The chemical problem at this site on a Streptomyces VOC family protein was how to cover a largely nonpolar, proline-containing loop while also accommodating its neighbors: an exposed strand, with backbone groups available for hydrogen bonding, and a short helix that mixed charged and aliphatic side chains. A 63-residue minibinder was varied against it, each step starting from the running best. All the structures and binding effects described here were computed rather than measured, and may be mistaken.

Target sequence: MSILKTYARLYADSVEQALPLLQQLTGSAEPDLRFTDGEVELVGIGDFLLFAGPPEERAKHMHASATVVVADLDDLTETLIAGGAVITEAATPAPTGRYLYARHVGGPEVEYVEWTPDLVQRIISQ

Starting binder: DLFKGVELPGFTREEIINIIFYVYQYYYEENYPKLVEGMTEEEFKAMARKIAEENYEKYFAGQ

In silico complex, binder last:
């Protein structure tokens, strides 16, 4: 198990509204990745993961405190369960690879993501 | 349609195809395990590769 990257999750009405300041703050001209989940756009830029879209739709993502990219979701799951965490949303395919959600002891919920090897190489290892 | 509306700025054709290839392997293993059990590893990877190439043409070619 290895944590490769941790995202701070941000929420906005639109990418156009939020992205310019994030570009300035991170020094990144372009997002590393961008995709849609229903009516919500997800944008990775620097260490921010922006969820942009209608309030009711983006609210579905607000239960988690962070998004953590890991090398191996199966190894992570073993560690989480051994540590007393509960898997609240089972591993699910996504354009980046697969993700799950877990609630840690004490209540915080975190999204854990295993990226495909090409994404890891491009974004983490460059 | 996992890749509809997905943007991967600066990624090469080969990188995008490989991303799709891995995602669809996981997708079938997770959602259709009995179908996967009925295939050799070679057959399964060939199917996933074909799907990846089709998705690349549909959503990314012409970028």
């Amino acid at each position: 198990m290895s944590i490769l990257k941790t995202y701070a999750r941000l929420y906005a009405d639109s990418v156009e509204q939020a992205l310019p300041l994030l570009q300035q703050l991170t020094g990144s001209a372009e997002p590393d990745l961008r995709f849609t989940d229903g009516e919500v756009e997800l944008v990775g830029i620097g260490d921010f993961l922006l969820f942009a879209g209608p309030p009711e739709e983006r609210a579905k993502h607000m239960h988690a405190s962070a998004t953590v990219v890991v090398a191996d979701l199966d190894d992570l799951t073993e560690t989480l369960i051994a540590g007393g965490a509960v898997i609240t949303e089972a591993a699910t395919p996504a354009p980046t690879g697969r993700y799950l959600y877990a609630r840690h002891v004490g209540g915080p919920e975190v999204e854990y993501v295993e990226w495909t090897p090409d994404l890891v190489q491009r974004i983490i290892s460059q | 349609d996992l890749f509809k509306g997905v943007e991967l700025p600066g990624f090469t054709r080969e990188e995008i195809i490989n991303i799709i290839f891995y995602v669809y392997q996981y997708y079938y293993e997770e959602n259709y395990p009995k179908l996967v059990e009925g295939m050799t590893e070679e057959e399964f990877k060939a199917m996933a590769r074909k799907i990846a190439e089709e998705n690349y043409e549909k959503y990314f070619a012409g970028q």

At the start, the binder's N-terminal loop lay along the target strand at R34 and F35 and reached the target loop at P95. Its first helix ran from the target helix, around D118, L119 and R122, across to the target loop at P93.

When it came to the first step, L2→F with V36→I, predicted binding stayed about where it was. In the binder's N-terminal loop, L2 had only grazed target P93 and P95, whereas the phenylalanine rested against P93 and A94. Position 36, in the second helix, made no lasting contact with either side chain. The added nonpolar contact brought no evident gain, and neither change was kept.

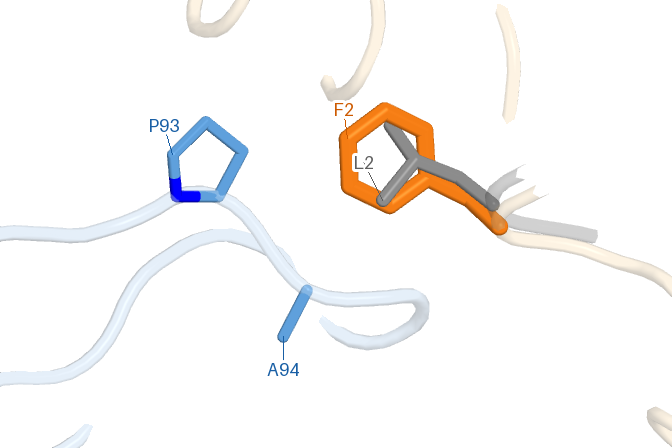
L2→F beside target P93 and A94, with the old side chain gray, the new one orange and target residues blue. Only one of the repeated predictions is pictured each time, with dashes for its possible hydrogen bonds; the discussion ignores those that don't recur across predictions.

Consider next G5→Q with Y26→F. Relative to the running best, the predicted affinity was neither appreciably raised nor lowered. Binder G5 had brushed target R34, F35 and T36, while Q5 formed a main-chain hydrogen bond with target G38. On the first helix, F26 kept the tyrosine's contacts with target P93 and R98 and added A91 and T92. The hydroxyl seemed dispensable, but the starting design remained the running best.

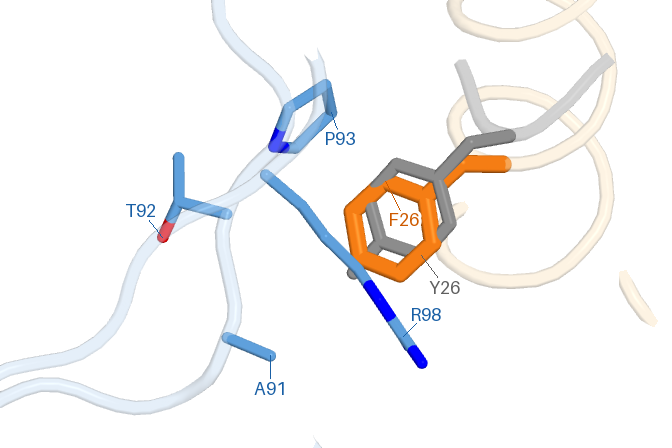
Y26→F with target A91, T92, P93 and R98.

Against the target, V6→L with E7→L made for a far worse binder in the prediction, and the pair was dropped. Binder V6 had sat against target F35 and P95, and E7 had lain along R34, hydrogen bonded backbone to backbone. The variant could not be placed reliably, so its contacts were unknown. Leucine can make the same backbone bond, which left crowding at position 6 as one plausible, unproven cause.

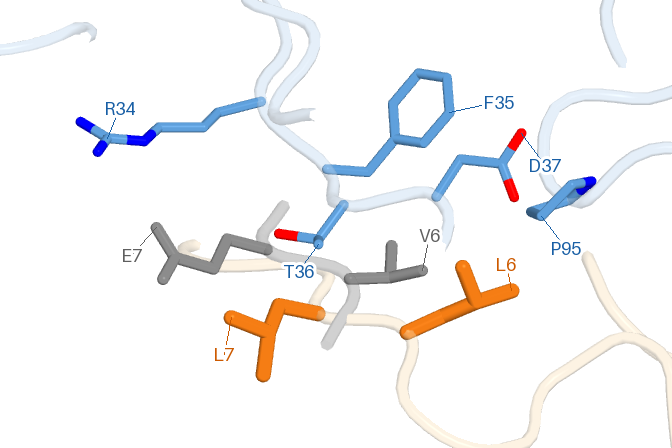
V6→L and E7→L near target R34, F35 and P95.

Under G5→L and V23→I, modelled binding was far worse, again without a trustworthy pose. Binder V23, on the first helix, had fitted against target A94 and P95, where an extra methyl group might not have had room. Leucine might also have disturbed the loop at G5, although glutamine had been tolerated there. The two effects could not be separated, and both changes were discarded.

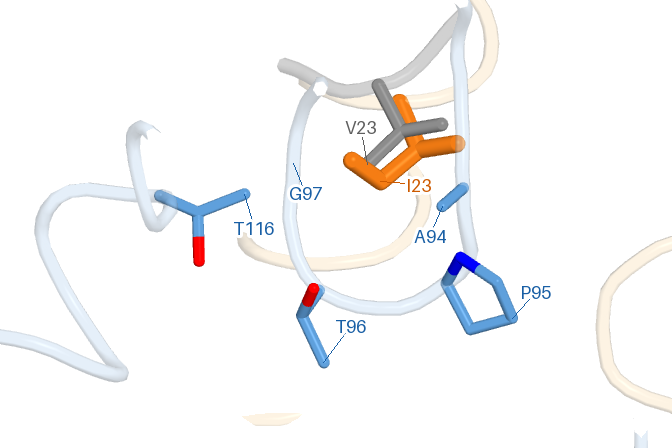
V23→I near target A94, P95 and T116.

Now, when it came to E30→F, predicted binding got better. The binder's glutamate, toward the end of the first helix, had scarcely reached target A91. The phenylalanine lay against T92 and P93, while binder Y26 gave up its own contact with P93. Aromatic rings sit well on proline, so the gain probably came from giving this part of the target loop a nonpolar cover. This variant became the running best.

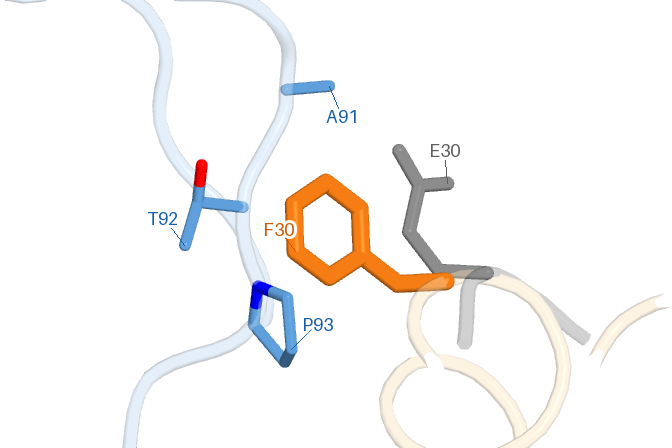
E30→F with target A91, T92 and P93.

Take Y26→Q. Compared with the new running best, the computed affinity was lowered. The binder's tyrosine now lay over target G97 and R98, and glutamine held on to R98 alone. Binder V23 also lost touch with target A94, and E15 with D118. Since phenylalanine had been tolerated here, the likely requirement was a broad, flat ring to lie against the glycine and arginine. Tyrosine stayed.

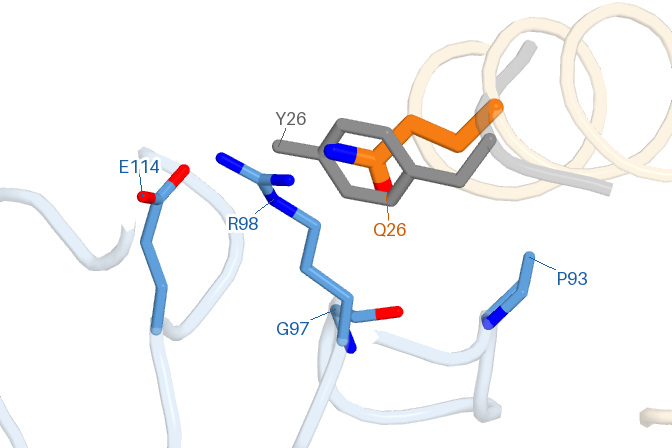
Y26→Q with target P93, G97, R98 and E114.

The pair L2→S and F3→N made for a far worse predicted binder and was set aside. Binder F3 had rested on target P95, which L2 touched only lightly, and with both made small and polar no dependable pose emerged. I suspect the loss of the ring mattered more, given its firmer contact, but neither change was tested alone.

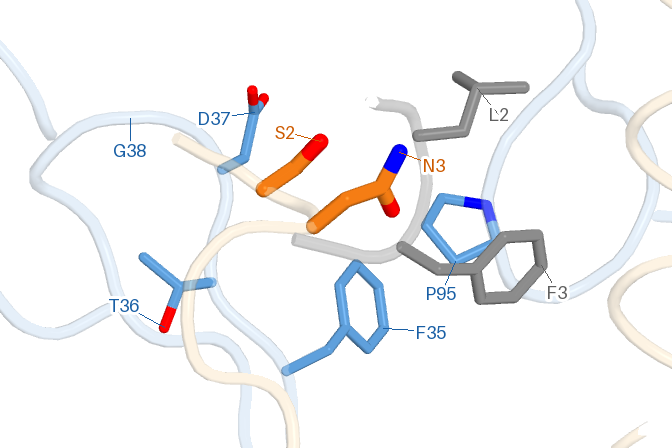
L2→S and F3→N, laid onto the earlier design's pose, near target F35 and P95.

Under F11→Y and F30→E, binding was predicted to be worse. In the loop leading into the binder's first helix, Y11 preserved the phenylalanine's contacts with target L119 and R122 and added a hydrogen bond to the backbone of D32. The restored glutamate at binder position 30 traded the contacts with T92 and P93 for a salt bridge to target R98. That reversal of an earlier gain could have explained the decline by itself, so Y11 could not be judged. The running best kept both phenylalanines.

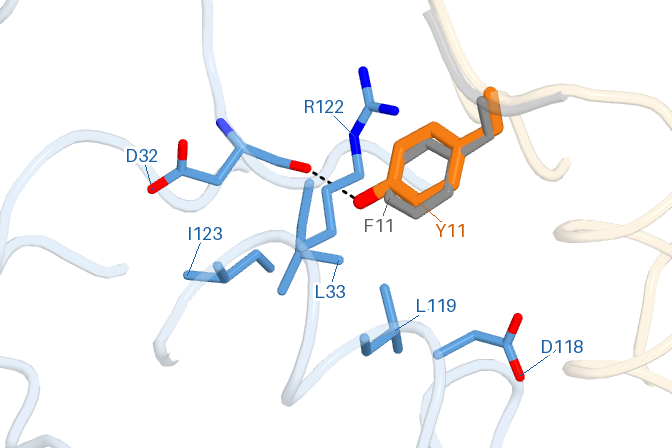
F11→Y with target D32, L119 and R122.

As for I19→E with Y27→F, predicted binding got far worse, and neither was retained. Binder I19, on the first helix, had nestled against target D118 and L119. The glutamate hydrogen bonded to T116 and still touched L119, but contact with D118 was lost both here and at binder E15. F27 met target P93 just as the tyrosine had. The likelier culprit was therefore a carboxylate placed against a leucine and close to an aspartate.

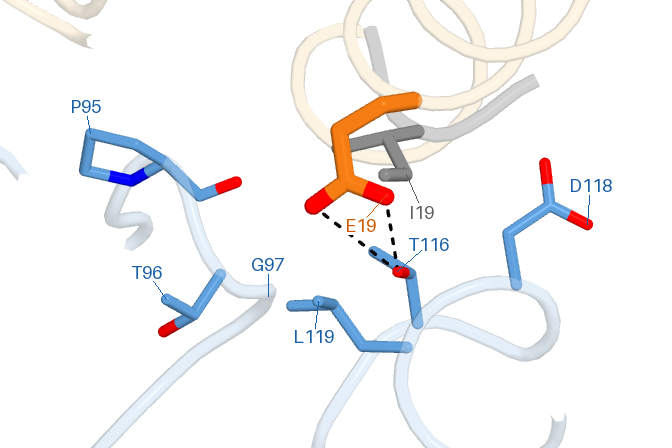
I19→E with target T116, D118 and L119.

Consider P9→D with I19→V. The modelled affinity fell far below that of the running best. The shorter V19 only skimmed target P95, T116, D118 and L119, suggesting that nonpolar character without enough reach was insufficient. However, D9 also lost the proline's faint contact with target R122 and removed a constraint on the binder's loop, so either change could have contributed. P9 and I19 remained.

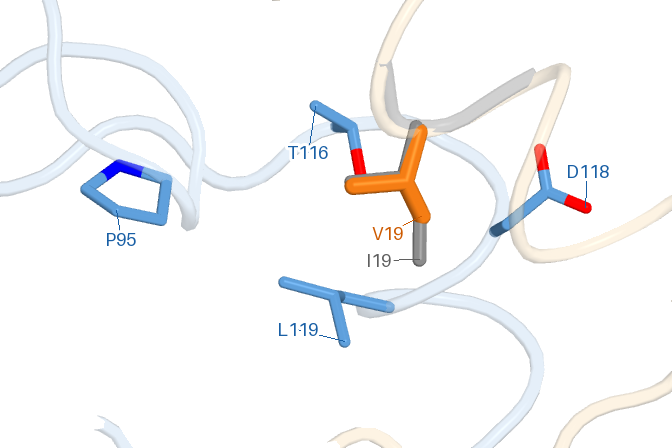
I19→V with target P95, T116, D118 and L119.

Against the target, E15→W with Y27→R gave what was computed to be a far worse binder, with no reliable placement. Binder E15, early in the first helix, had formed a salt bridge with target R122 and touched D118, while Y27 had rested on P93. The pair removed a charge partner at one end of the helix and a ring at the other, and either loss might have been decisive. Neither change went forward.

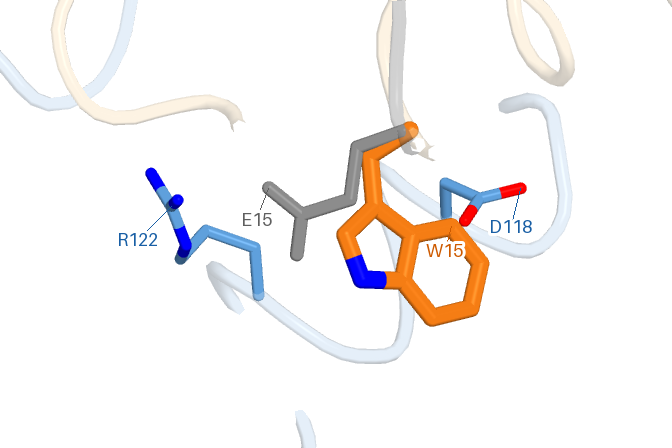
E15→W, laid onto the earlier design's pose, near target D118 and R122.

Under L2→M and E7→Y, predicted binding was better, and both were carried into the running best. Binder M2 settled against target P93 and A94, where leucine had merely grazed P95. Y7 kept the backbone hydrogen bond to target R34 and also packed against that residue, which E7 no longer did in the running best. Phenylalanine at position 2 had made similar contacts without evident benefit, hinting that the tyrosine mattered more, though this step could not establish it.

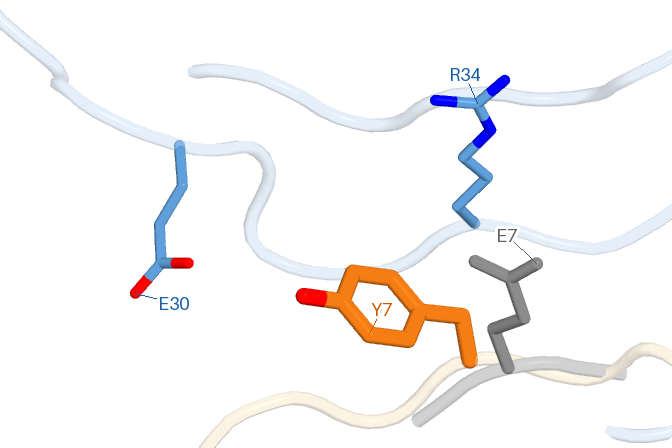
E7→Y with target E30 and R34.

When it came to V6→A with T12→D, binding was predicted to improve, and this became the running best. Binder A6 kept contact with target F35 but let go of P95. Around it, binder F3 gained F35 and L8 gained target L33 and F35, while M2 slipped off P93 and A94 and I19 off T116. The smaller side chain may have let the loop settle onto the strand. D12, like the threonine, hardly touched target R122, but it could have helped through charge attraction or by capping the first helix.

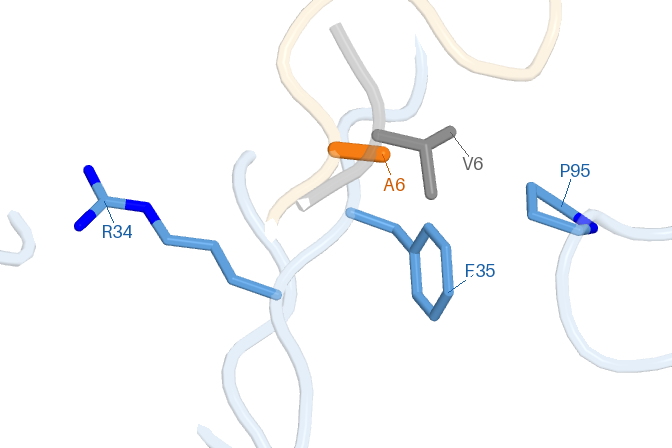
V6→A with target R34, F35 and P95.

Take F30→A with K50→E. Relative to the running best, the expected affinity was sharply lowered, and both were rejected. Binder A30 barely reached target P93 and lost T92, while position 50, in the third helix, had no stable contact before or after. The N-terminal loop shifted too: M2 met target P93 and K4 hydrogen bonded to T36, but F3 left F35 and L8 left L33. The result fitted the earlier value of the ring at position 30, although the charge reversal may have contributed indirectly.

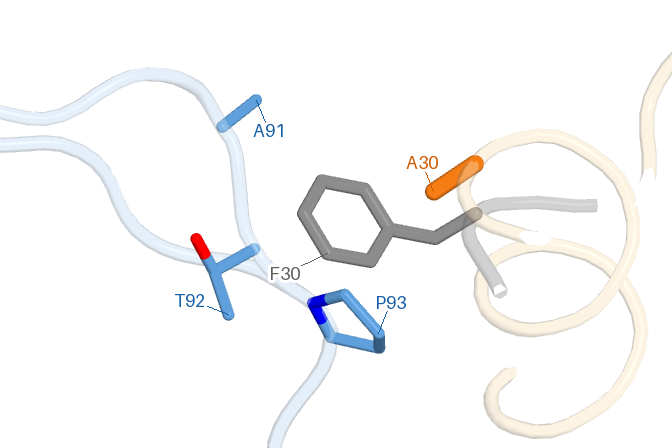
F30→A with target A91, T92 and P93.

The combination of M2→L and A6→V made for a worse binder in the model. Binder position 2 touched the target loop only lightly with either residue. V6 regained target P95, and Y26 found a hydrogen bond to target E114, but F3 lost F35 and L8 lost both L33 and F35. Because D12 was still present, this strengthened the inference that alanine had allowed those strand contacts. M2 and A6 were kept.

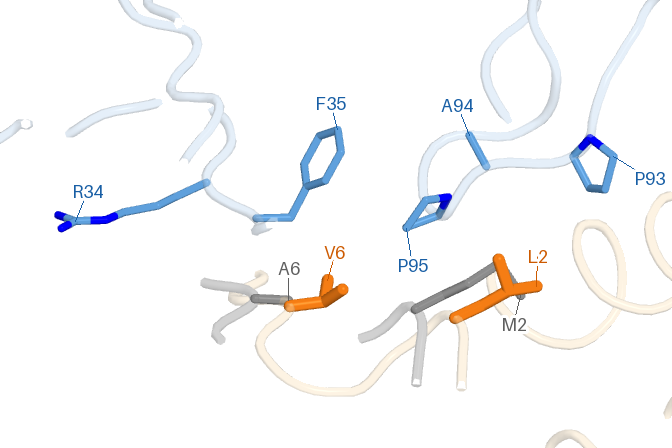
A6→V and M2→L near target F35, P93, A94 and P95.

Under F3→Y and Y26→F, predicted binding was essentially unaffected. Binder Y3 stayed against target F35 and P95 and added a hydrogen bond to the P95 backbone. F26 held G97 and R98 and picked up P93, and M2 gained A94. Both positions appeared to accept either ring, but the running best stood.

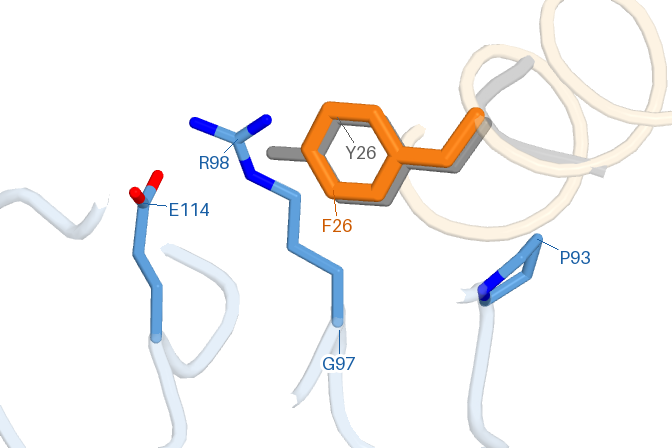
Y26→F with target P93, G97, R98 and E114.

The best design overall thus carried L2→M, V6→A, E7→Y, T12→D and E30→F. It was predicted to bind far better than the start, with a confidently modelled interface.

Final binder: DMFKGAYLPGFDREEIINIIFYVYQYYYEFNYPKLVEGMTEEEFKAMARKIAEENYEKYFAGQ

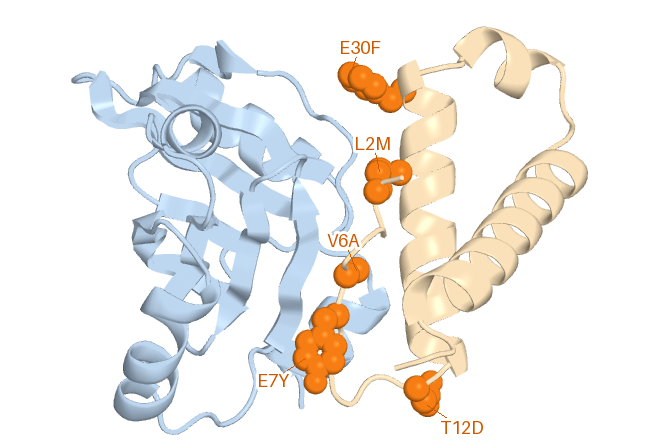
The final complex, with the target pale blue, the binder pale orange and the side chains that differ from the start as orange spheres.

Along the target loop, the predictions favored aromatic cover: binder F30 on T92 and P93, and a ring at position 26 over G97 and R98. These had the clearest support, since each position was changed on its own. The final model also placed binder Y27 on P93, V23 on P95, and F3 against P95 and F35. At the target strand, the predictions favored a small residue at binder position 6, apparently letting L8 reach L33 and F35, and tyrosine at 7, which bonded backbone to backbone with R34 and also hydrogen bonded to target E30. Around the target helix, they favored keeping binder I19 against D118 and L119 and E15 paired with R122, supported by F11 on L119, R122 and I123, the G10 backbone bond to R122, N18 on D118, and Y22 on T116 and P117.

What the predictions disfavored was giving up the ring at binder position 26 or 30 and, with the caution due to paired changes, losing it at 3 or 27, adding bulk at 6 or 23, shortening or charging 19, or removing the acid at 15. New hydrogen bonds and salt bridges did not make up for lost nonpolar packing in the variants that made that trade.